# Substitutions in a minibinder against a DUF3243 protein

The target, a DUF3243 domain-containing protein from Bacillales: MSSDKKDEILSSFDEFQNYLNDKISKGEKLGLSEDQLAKGAERVAEYLKNHEAPRNTEEKLLQEMWKVSDDDEKHQMAHVLVKLAKKEGN

The starting design, a 91-residue minibinder: SEEELRRRLAEVFEAEAEDPELAEAGKDSPEAREEIQRLLREAARMLREGEDIDDAIGLGWGADYLVHDYINAKRRGEDVTLEDVVRRMRQ

Modelled complex:
Amino acid sequence: MSSDKKDEILSSFDEFQNYLNDKISKGEKLGLSEDQLAKGAERVAEYLKNHEAPRNTEEKLLQEMWKVSDDDEKHQMAHVLVKLAKKEGN
Amino acid sequence: SEEELRRRLAEVFEAEAEDPELAEAGKDSPEAREEIQRLLREAARMLREGEDIDDAIGLGWGADYLVHDYINAKRRGEDVTLEDVVRRMRQ
Repeated sequence: MSSDKKDEILSSFDEFQNYLNDKISKGEKLGLSEDQLAKGAERVAEYLKNHEAPRNTEEKLLQEMWKVSDDDEKHQMAHVLVKLAKKEGN
Repeated sequence: SEEELRRRLAEVFEAEAEDPELAEAGKDSPEAREEIQRLLREAARMLREGEDIDDAIGLGWGADYLVHDYINAKRRGEDVTLEDVVRRMRQ
């Protein structure tokens, strides 16, 4: 049971990254700037932070980092998330 | 141009508000579906009326993510409704 749940939780974080990759690709085609893409990613990450129970260590870490970050730190982390999503999808 | 970007992005959010996938996701949670539709349409209105692009992007992507989060949760076998997802994320 614990091993199977752990595998499913890891898949859940991959789905988040795939979501961001898709939105970022579409946003770039529309002409959104890196900063605008980061703002969108920031809002999505805020909703991920509010997940009731993170199911993997990656989700948990992101949630804890977000909880202690100020607005400037969140924006910079969102830029990193954008870069990560672009690298993983490219 | 910014005017063209605003128009194209507004059209995306307007199309998402009418997306059959959203209608299906909210079949058992009509108030949550209507709230997500309202948020998408508000993001589009903000874009068309010259309001802050960053706020509009955040509102629209946030609303879209709620639907995808619900779909992913259901795929993982979680016993949640769209209303549950919307309520948790609004707080």

The target site is mostly helical. It combines nonpolar and aromatic residues, including Tyr19, Leu32, Leu37, Val44 and Tyr47, with the small Gly40 and Ala41 and charged residues such as Glu15, Lys23 and Arg43. The binder meets it with helices 1, 4 and 5. All structures and binding effects here are computed, and only experiments could confirm them.

Each mutant is made from, and compared with, the baseline, meaning the best design so far. Residues belong to the binder unless marked as the target's.

Mutant 1. Trp61 in helix 4 lies against target Lys23, Leu37, Gly40, Ala41 and Val44, and its backbone hydrogen-bonds to target Tyr19. What does Trp61 to Phe do? Prediction: Predicted binding is weaker. Phe61 keeps the backbone bond but packs only against target Leu32 and Gly40. Its smaller ring probably cannot cover the surface that the indole spans.

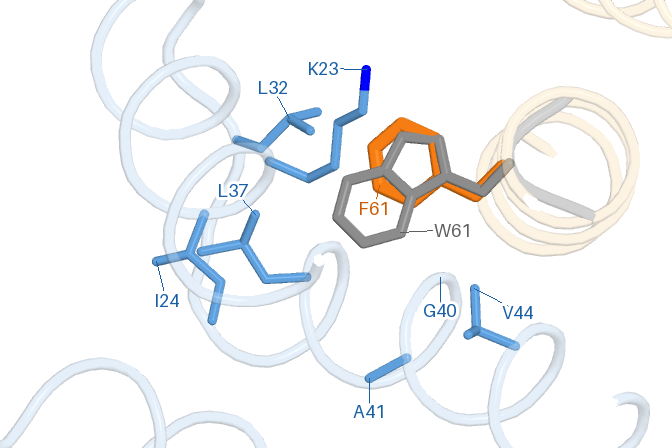
Trp61 to Phe near target Leu32, Gly40 and Val44, with the old side chain gray, the new one orange and target residues blue. Throughout, dashed lines are the polar contacts of just the one model drawn; the text counts only contacts that most of the models share.

Mutant 2. Tyr65, a helical turn further along, contacts target Phe16, Tyr19, Val44 and Tyr47. How does Tyr65 to Val fare? Prediction: Predicted affinity is far lower, and no reliable bound arrangement emerges. Valine is probably too short to reach across this aromatic patch, and its branching near the backbone suits a helix poorly.

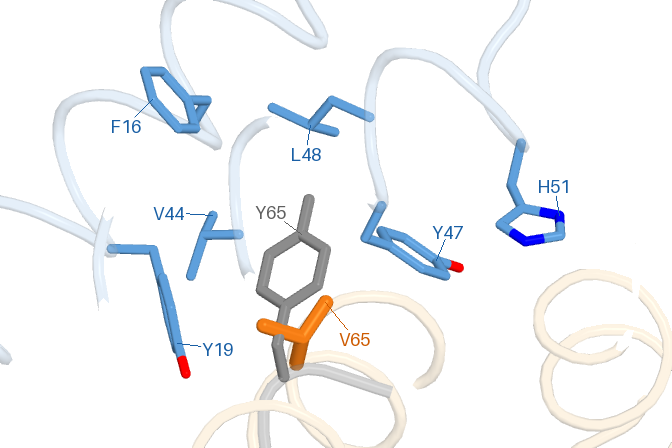
Tyr65 to Val among target Phe16, Tyr19, Val44 and Tyr47.

Mutant 3. Arg88 in helix 5 forms a salt bridge with target Glu52. What if Arg88 to Trp accompanies Tyr65 to Val at the aromatic patch? Prediction: The pair is strongly disfavored by the calculation, which cannot place the binder with confidence. Val65 alone does similar damage, so Trp88 offers no rescue and its own effect is unknown.

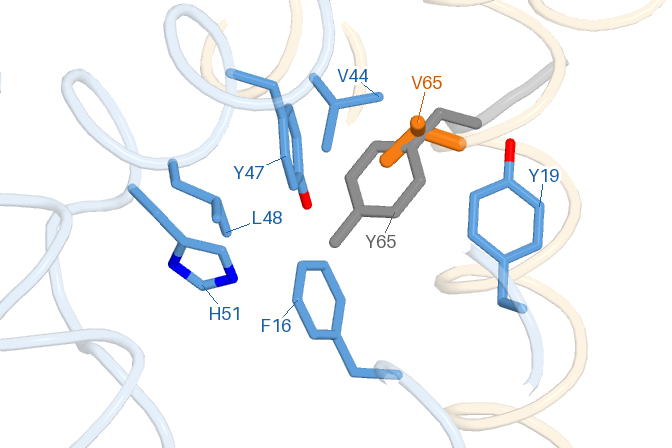
Tyr65 to Val beside target Tyr19, Tyr47 and His51.

Mutant 4. Trp61 and Tyr65 both touch target Tyr19 and Val44. What follows from combining Trp61 to Phe with Tyr65 to Val? Prediction: The combination is predicted to impair binding greatly, and the complex is poorly defined. Each substitution is unfavorable alone, and together they likely remove much of the central packing.

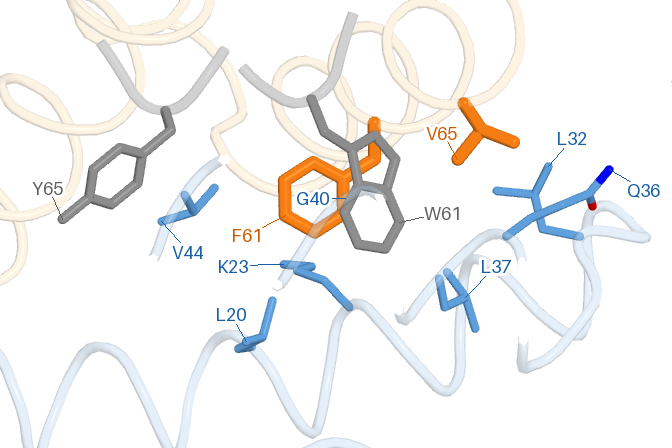
Trp61 to Phe and Tyr65 to Val, with target Lys23, Leu37, Gly40 and Val44.

Mutant 5. Trp61 covers target Gly40 and Ala41, while Gly62 only grazes target Arg43 and Tyr47. What comes of Trp61 to Tyr with Gly62 to Ser? Prediction: Predicted binding is much weaker, with no dependable model of the contacts. A smaller ring bearing a hydroxyl may fit the indole's largely nonpolar seat badly, though serine could also contribute.

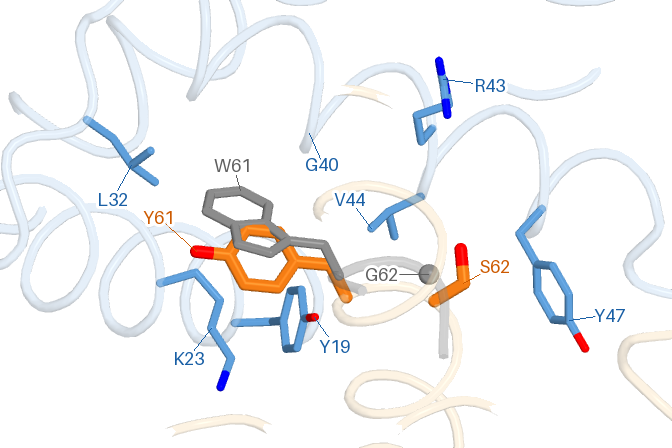
Trp61 to Tyr and Gly62 to Ser near target Gly40, Arg43 and Tyr47.

Mutant 6. Trp61 reaches from target Lys23 across to target Leu37 and Val44. What is the effect of Trp61 to Gln? Prediction: Predicted affinity is far lower, and the binder's placement is uncertain. The loss exceeds that with phenylalanine, suggesting that a flexible polar amide replaces the indole even less well than a smaller nonpolar ring.

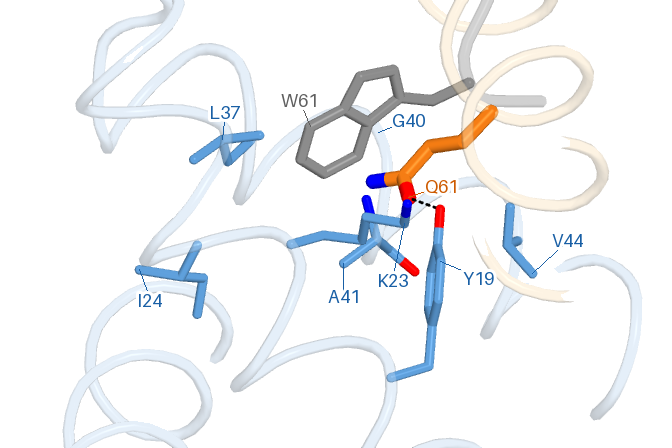
Trp61 to Gln among target Lys23, Leu37, Ala41 and Val44.

Mutant 7. Gly62 sits at the edge of target Arg43 and Tyr47, and Tyr65 occupies the aromatic patch. How do Gly62 to Val and Tyr65 to Val fare together? Prediction: The calculation strongly disfavors them and yields no trustworthy complex. Losing Tyr65 could account for this by itself, so the result says little about Val62.

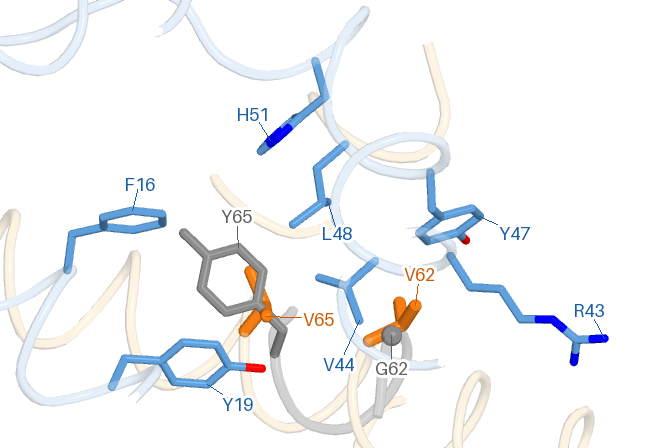
Gly62 to Val and Tyr65 to Val, with target Tyr19, Arg43, Val44 and Tyr47.

Mutant 8. Arg75 in helix 4 makes no lasting contact with the target. What does Arg75 to Pro do? Prediction: It is predicted to impair binding. Pro75 makes no lasting contact either, but the binder shifts: Tyr65 reaches target Leu48, while packing is lost between Asp64 and target Tyr19 and between Asn72 and target Glu15. Proline lacks a backbone amide hydrogen and may distort the binding helix.

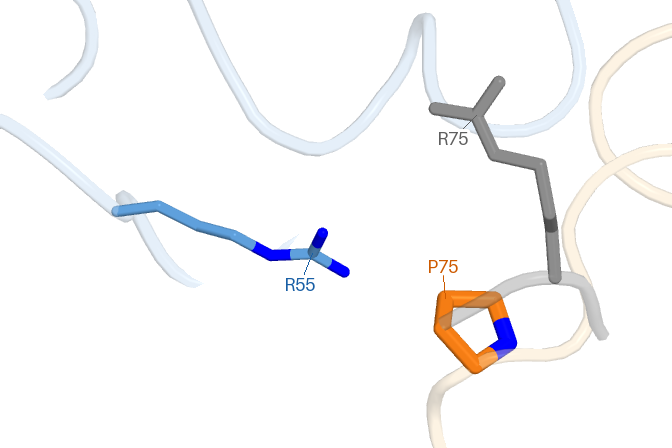
Arg75 to Pro near target Arg55, with the old binder laid onto the new pose.

Mutant 9. Leu9 in helix 1 brushes target Leu30 and Leu32. What happens with Leu9 to Val? Prediction: Predicted binding is essentially unchanged, and the starting design remains the baseline. Val9 makes the same light contacts. Target Leu30 loses Leu5 but gains Val12 and a hydrogen bond from Arg8 to its backbone, so small changes may cancel at this edge.

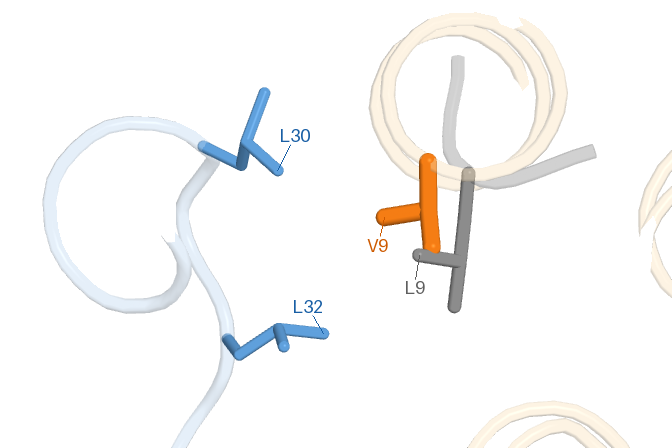
Leu9 to Val beside target Leu30 and Leu32.

Mutant 10. Leu66 rests on target Tyr47, and Trp61 on the surface around target Gly40. What results from Trp61 to Leu with Leu66 to Val? Prediction: Predicted affinity is much lower, and the new contacts cannot be assigned. Both replacements are nonpolar but smaller, so lost packing is plausible, although their effects cannot be separated.

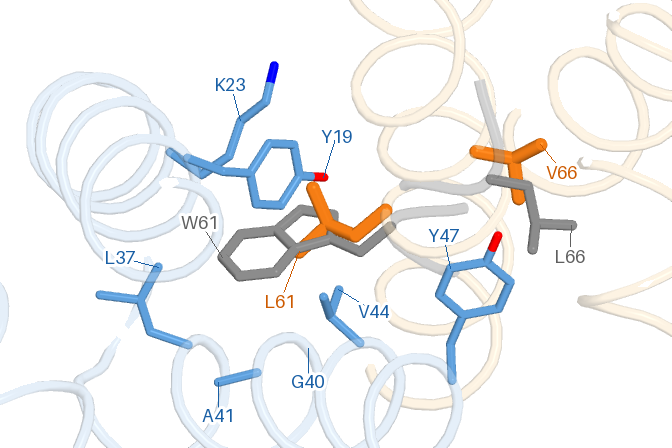
Trp61 to Leu and Leu66 to Val near target Gly40, Val44 and Tyr47.

Mutant 11. Ile57 in helix 4 contacts target Leu32 and Gln36, whereas Arg75 has no regular target partner. What about Ile57 to Thr with Arg75 to Glu? Prediction: The pair is disfavored by the calculation. Thr57 merely skims target Gly40, and Glu75 finds no partner. Reduced nonpolar packing at position 57 is a likely cause, but the charge reversal may also matter.

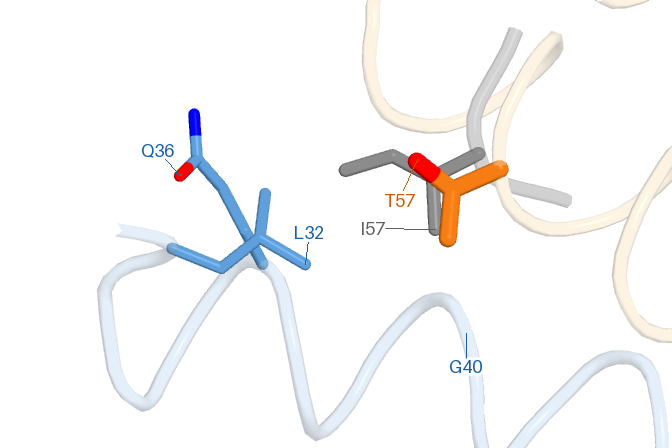
Ile57 to Thr, with target Leu32, Gln36 and Gly40.

Mutant 12. Met89 in helix 5 touches target Tyr47, Asn50 and His51, while Trp61 lies over target Gly40. How does Trp61 to Phe fare with Met89 to Tyr? Prediction: Predicted binding is far weaker, with no well-defined complex. Phe61 is already unfavorable alone, but no contacts are available to explain the larger loss here.

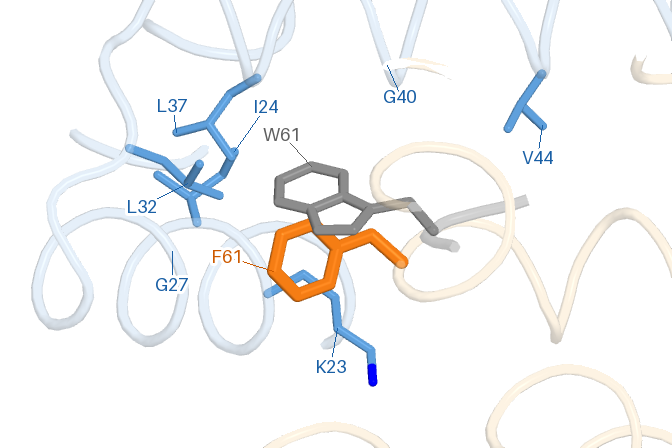
Trp61 to Phe among target Lys23, Leu32, Leu37 and Gly40.

Mutant 13. Val12 in helix 1 lightly touches target Leu30, as Gly62 does target Arg43 and Tyr47. What do Val12 to Glu and Gly62 to Val do together? Prediction: They are predicted to improve binding, and both enter the baseline. Val62 packs against target Arg43 and Val44, while Glu12 has no persistent contact. Filling the space beside glycine may outweigh the lost contacts of Tyr65 with target Phe16 and Asp69 with target His51, though neither substitution is tested alone.

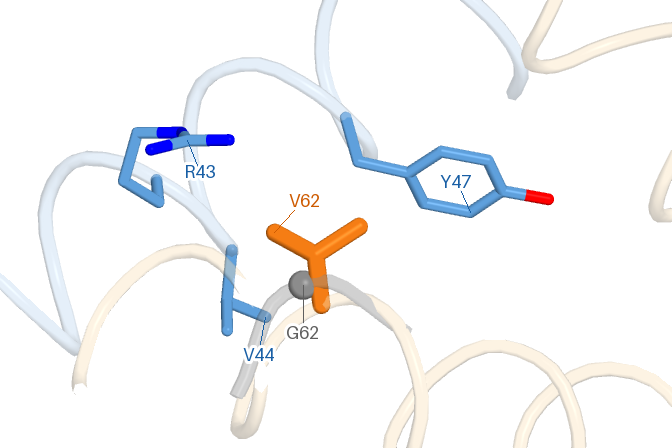
Gly62 to Val beside target Arg43, Val44 and Tyr47.

Mutant 14. Asp64 hydrogen-bonds to target Tyr19 and forms a salt bridge with target Lys23, both of which Trp61 also touches. What follows from Trp61 to Tyr with Asp64 to Glu? Prediction: Predicted affinity is far lower, and no reliable placement is found. This fits the other losses seen when Trp61 is replaced, although the longer acid may add to the cost.

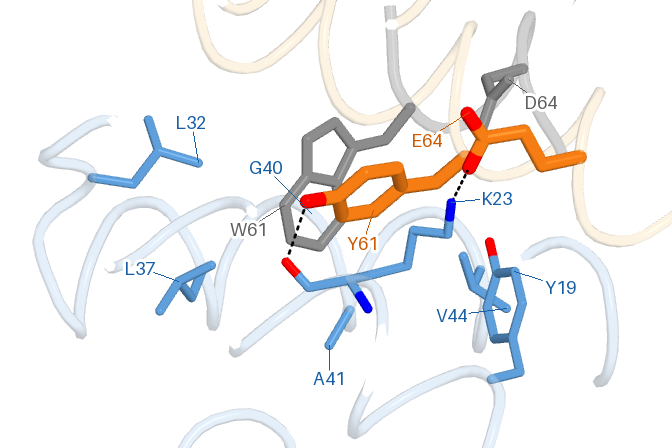
Trp61 to Tyr and Asp64 to Glu near target Tyr19, Lys23 and Gly40.

Mutant 15. Asp64 bonds to target Tyr19 and Lys23, and Met89 now leans on target Tyr47. What is the effect of Asp64 to Ser with Met89 to Tyr? Prediction: Predicted binding is stronger, and both are carried forward. Ser64 hydrogen-bonds to target Lys23, and Tyr89 stays against target Tyr47. His68 gains a hydrogen bond to the backbone of target Glu15, while Tyr65 loses its backbone bond to target Tyr19. Serine may be cheaper to shield from water than aspartate, or the aromatic pairing may help; the credit cannot be divided.

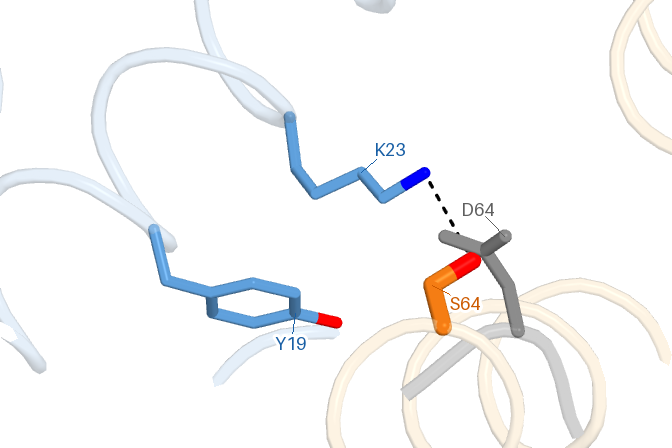
Asp64 to Ser, with target Tyr19 and Lys23.

Mutant 16. Gln37 in helix 3 has no consistent target contact, and Asn72 in helix 4 touches target Glu15. How do Gln37 to Glu and Asn72 to Phe fare? Prediction: The calculation disfavors them. Phe72 still meets target Glu15, and target Tyr47 trades its contact with Val62 for contacts with Asp69. A nonpolar ring may be a poor neighbor for a carboxylate, but the contacts give no clear explanation.

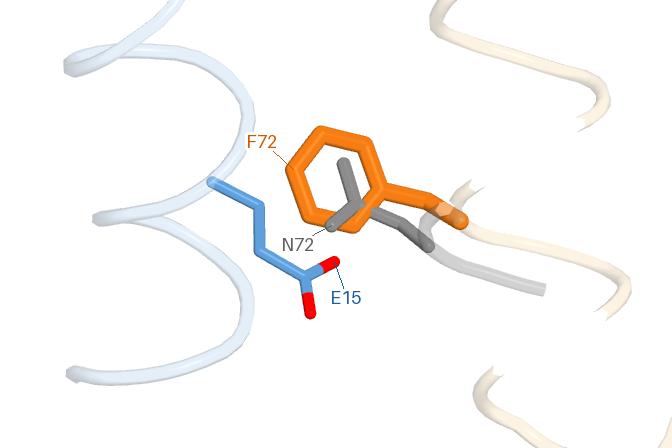
Asn72 to Phe beside target Glu15.

Mutant 17. Tyr65 now contacts target Tyr19, Val44, Tyr47 and Leu48, and His68 touches target Tyr19 and Glu15. What comes of Tyr65 to Ile with His68 to Glu? Prediction: The pair is predicted to impair binding severely. Ile65 retains only target Tyr19 and Val44. Glu68 takes over the salt bridge to target Lys23 from Glu16 but approaches target Asp22. Reduced packing and charge repulsion could both contribute.

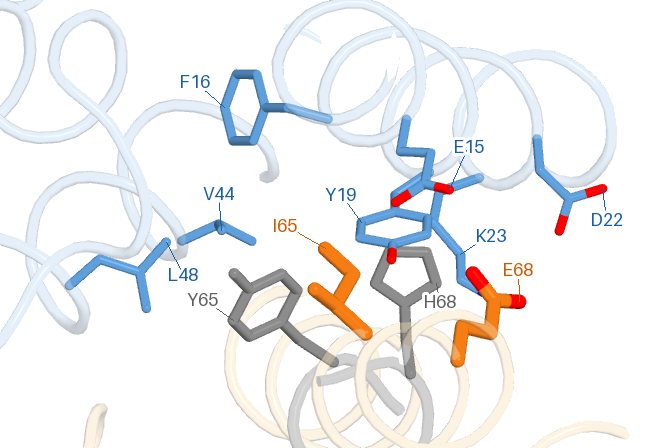
Tyr65 to Ile and His68 to Glu near target Tyr19, Asp22, Lys23 and Val44.

Mutant 18. Leu40 in helix 3 makes no sustained contact with the target. What does Leu40 to Phe do? Prediction: Predicted affinity is higher, and Phe40 joins the baseline. It too stays out of the interface, while the Asp54 backbone gains a hydrogen bond to target Arg43 and Arg76 loses packing against target Arg55. The effect is presumably indirect, perhaps through packing within the binder.

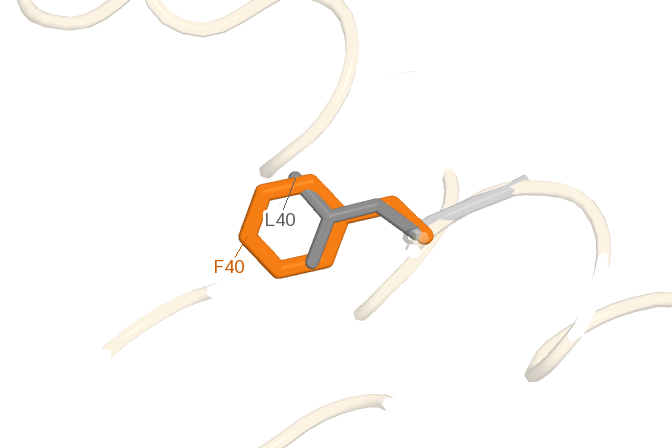
Leu40 to Phe, with no target residue close enough to be drawn.

Mutant 19. The Arg88 backbone now hydrogen-bonds to target His51, and Arg75 still lacks a regular partner. What happens with Arg75 to Pro and Arg88 to Leu? Prediction: Predicted binding is much weaker. Leu88 rests against target His51 without the hydrogen bond, Pro75 finds no partner, and Asp54 loses its backbone bond to target Arg43. Proline may again disturb helix 4, and Leu88 may add to the cost, despite a new salt bridge from Glu78 to target Arg55.

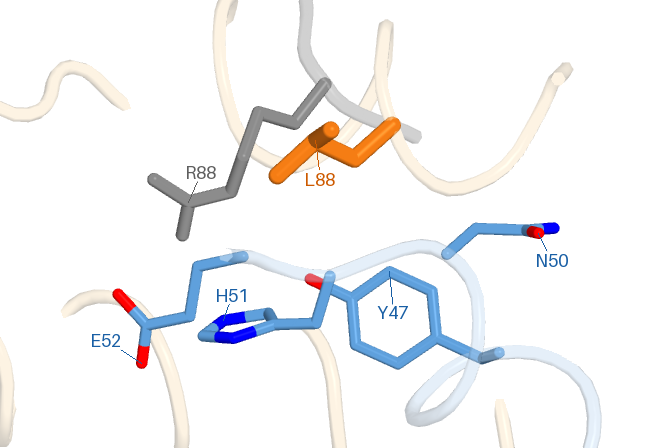
Arg88 to Leu among target Tyr47, Asn50, His51 and Glu52.

The best design is mutant 18, which carries Val12 to Glu, Leu40 to Phe, Gly62 to Val, Asp64 to Ser and Met89 to Tyr. Its predicted binding is far stronger than the starting design's, and its interface is modelled with confidence.

Its sequence: SEEELRRRLAEEFEAEAEDPELAEAGKDSPEAREEIQRLFREAARMLREGEDIDDAIGLGWVASYLVHDYINAKRRGEDVTLEDVVRRYRQ

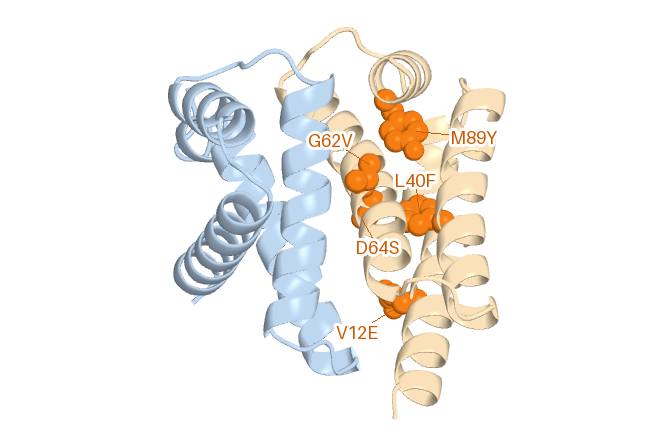
The final complex, with the target pale blue, the binder pale orange and side chains that differ from the start as orange spheres.

Against this target, the predictions favor a helix carrying two large aromatic side chains: Trp61 over target Gly40, Ala41 and their neighbors, and Tyr65 among target Tyr19, Val44, Tyr47 and Leu48. Around them, the favored design places nonpolar Ile57 on target Leu32, and Val62, Leu66 and Tyr89 around target Tyr47. Polar residues meet the charged rim, with Ser64 and Glu16 at target Lys23, Asp54 and Asp55 at target Lys39 and Arg43, and Asn72 and Arg76 at target Glu15. Of the retained substitutions, only Phe40, outside the interface, is shown to be favored on its own; the others are supported as pairs. The predictions argue against smaller side chains at positions 61 and 65, even nonpolar ones, and against proline in the binding helix, even at a position that does not engage the target.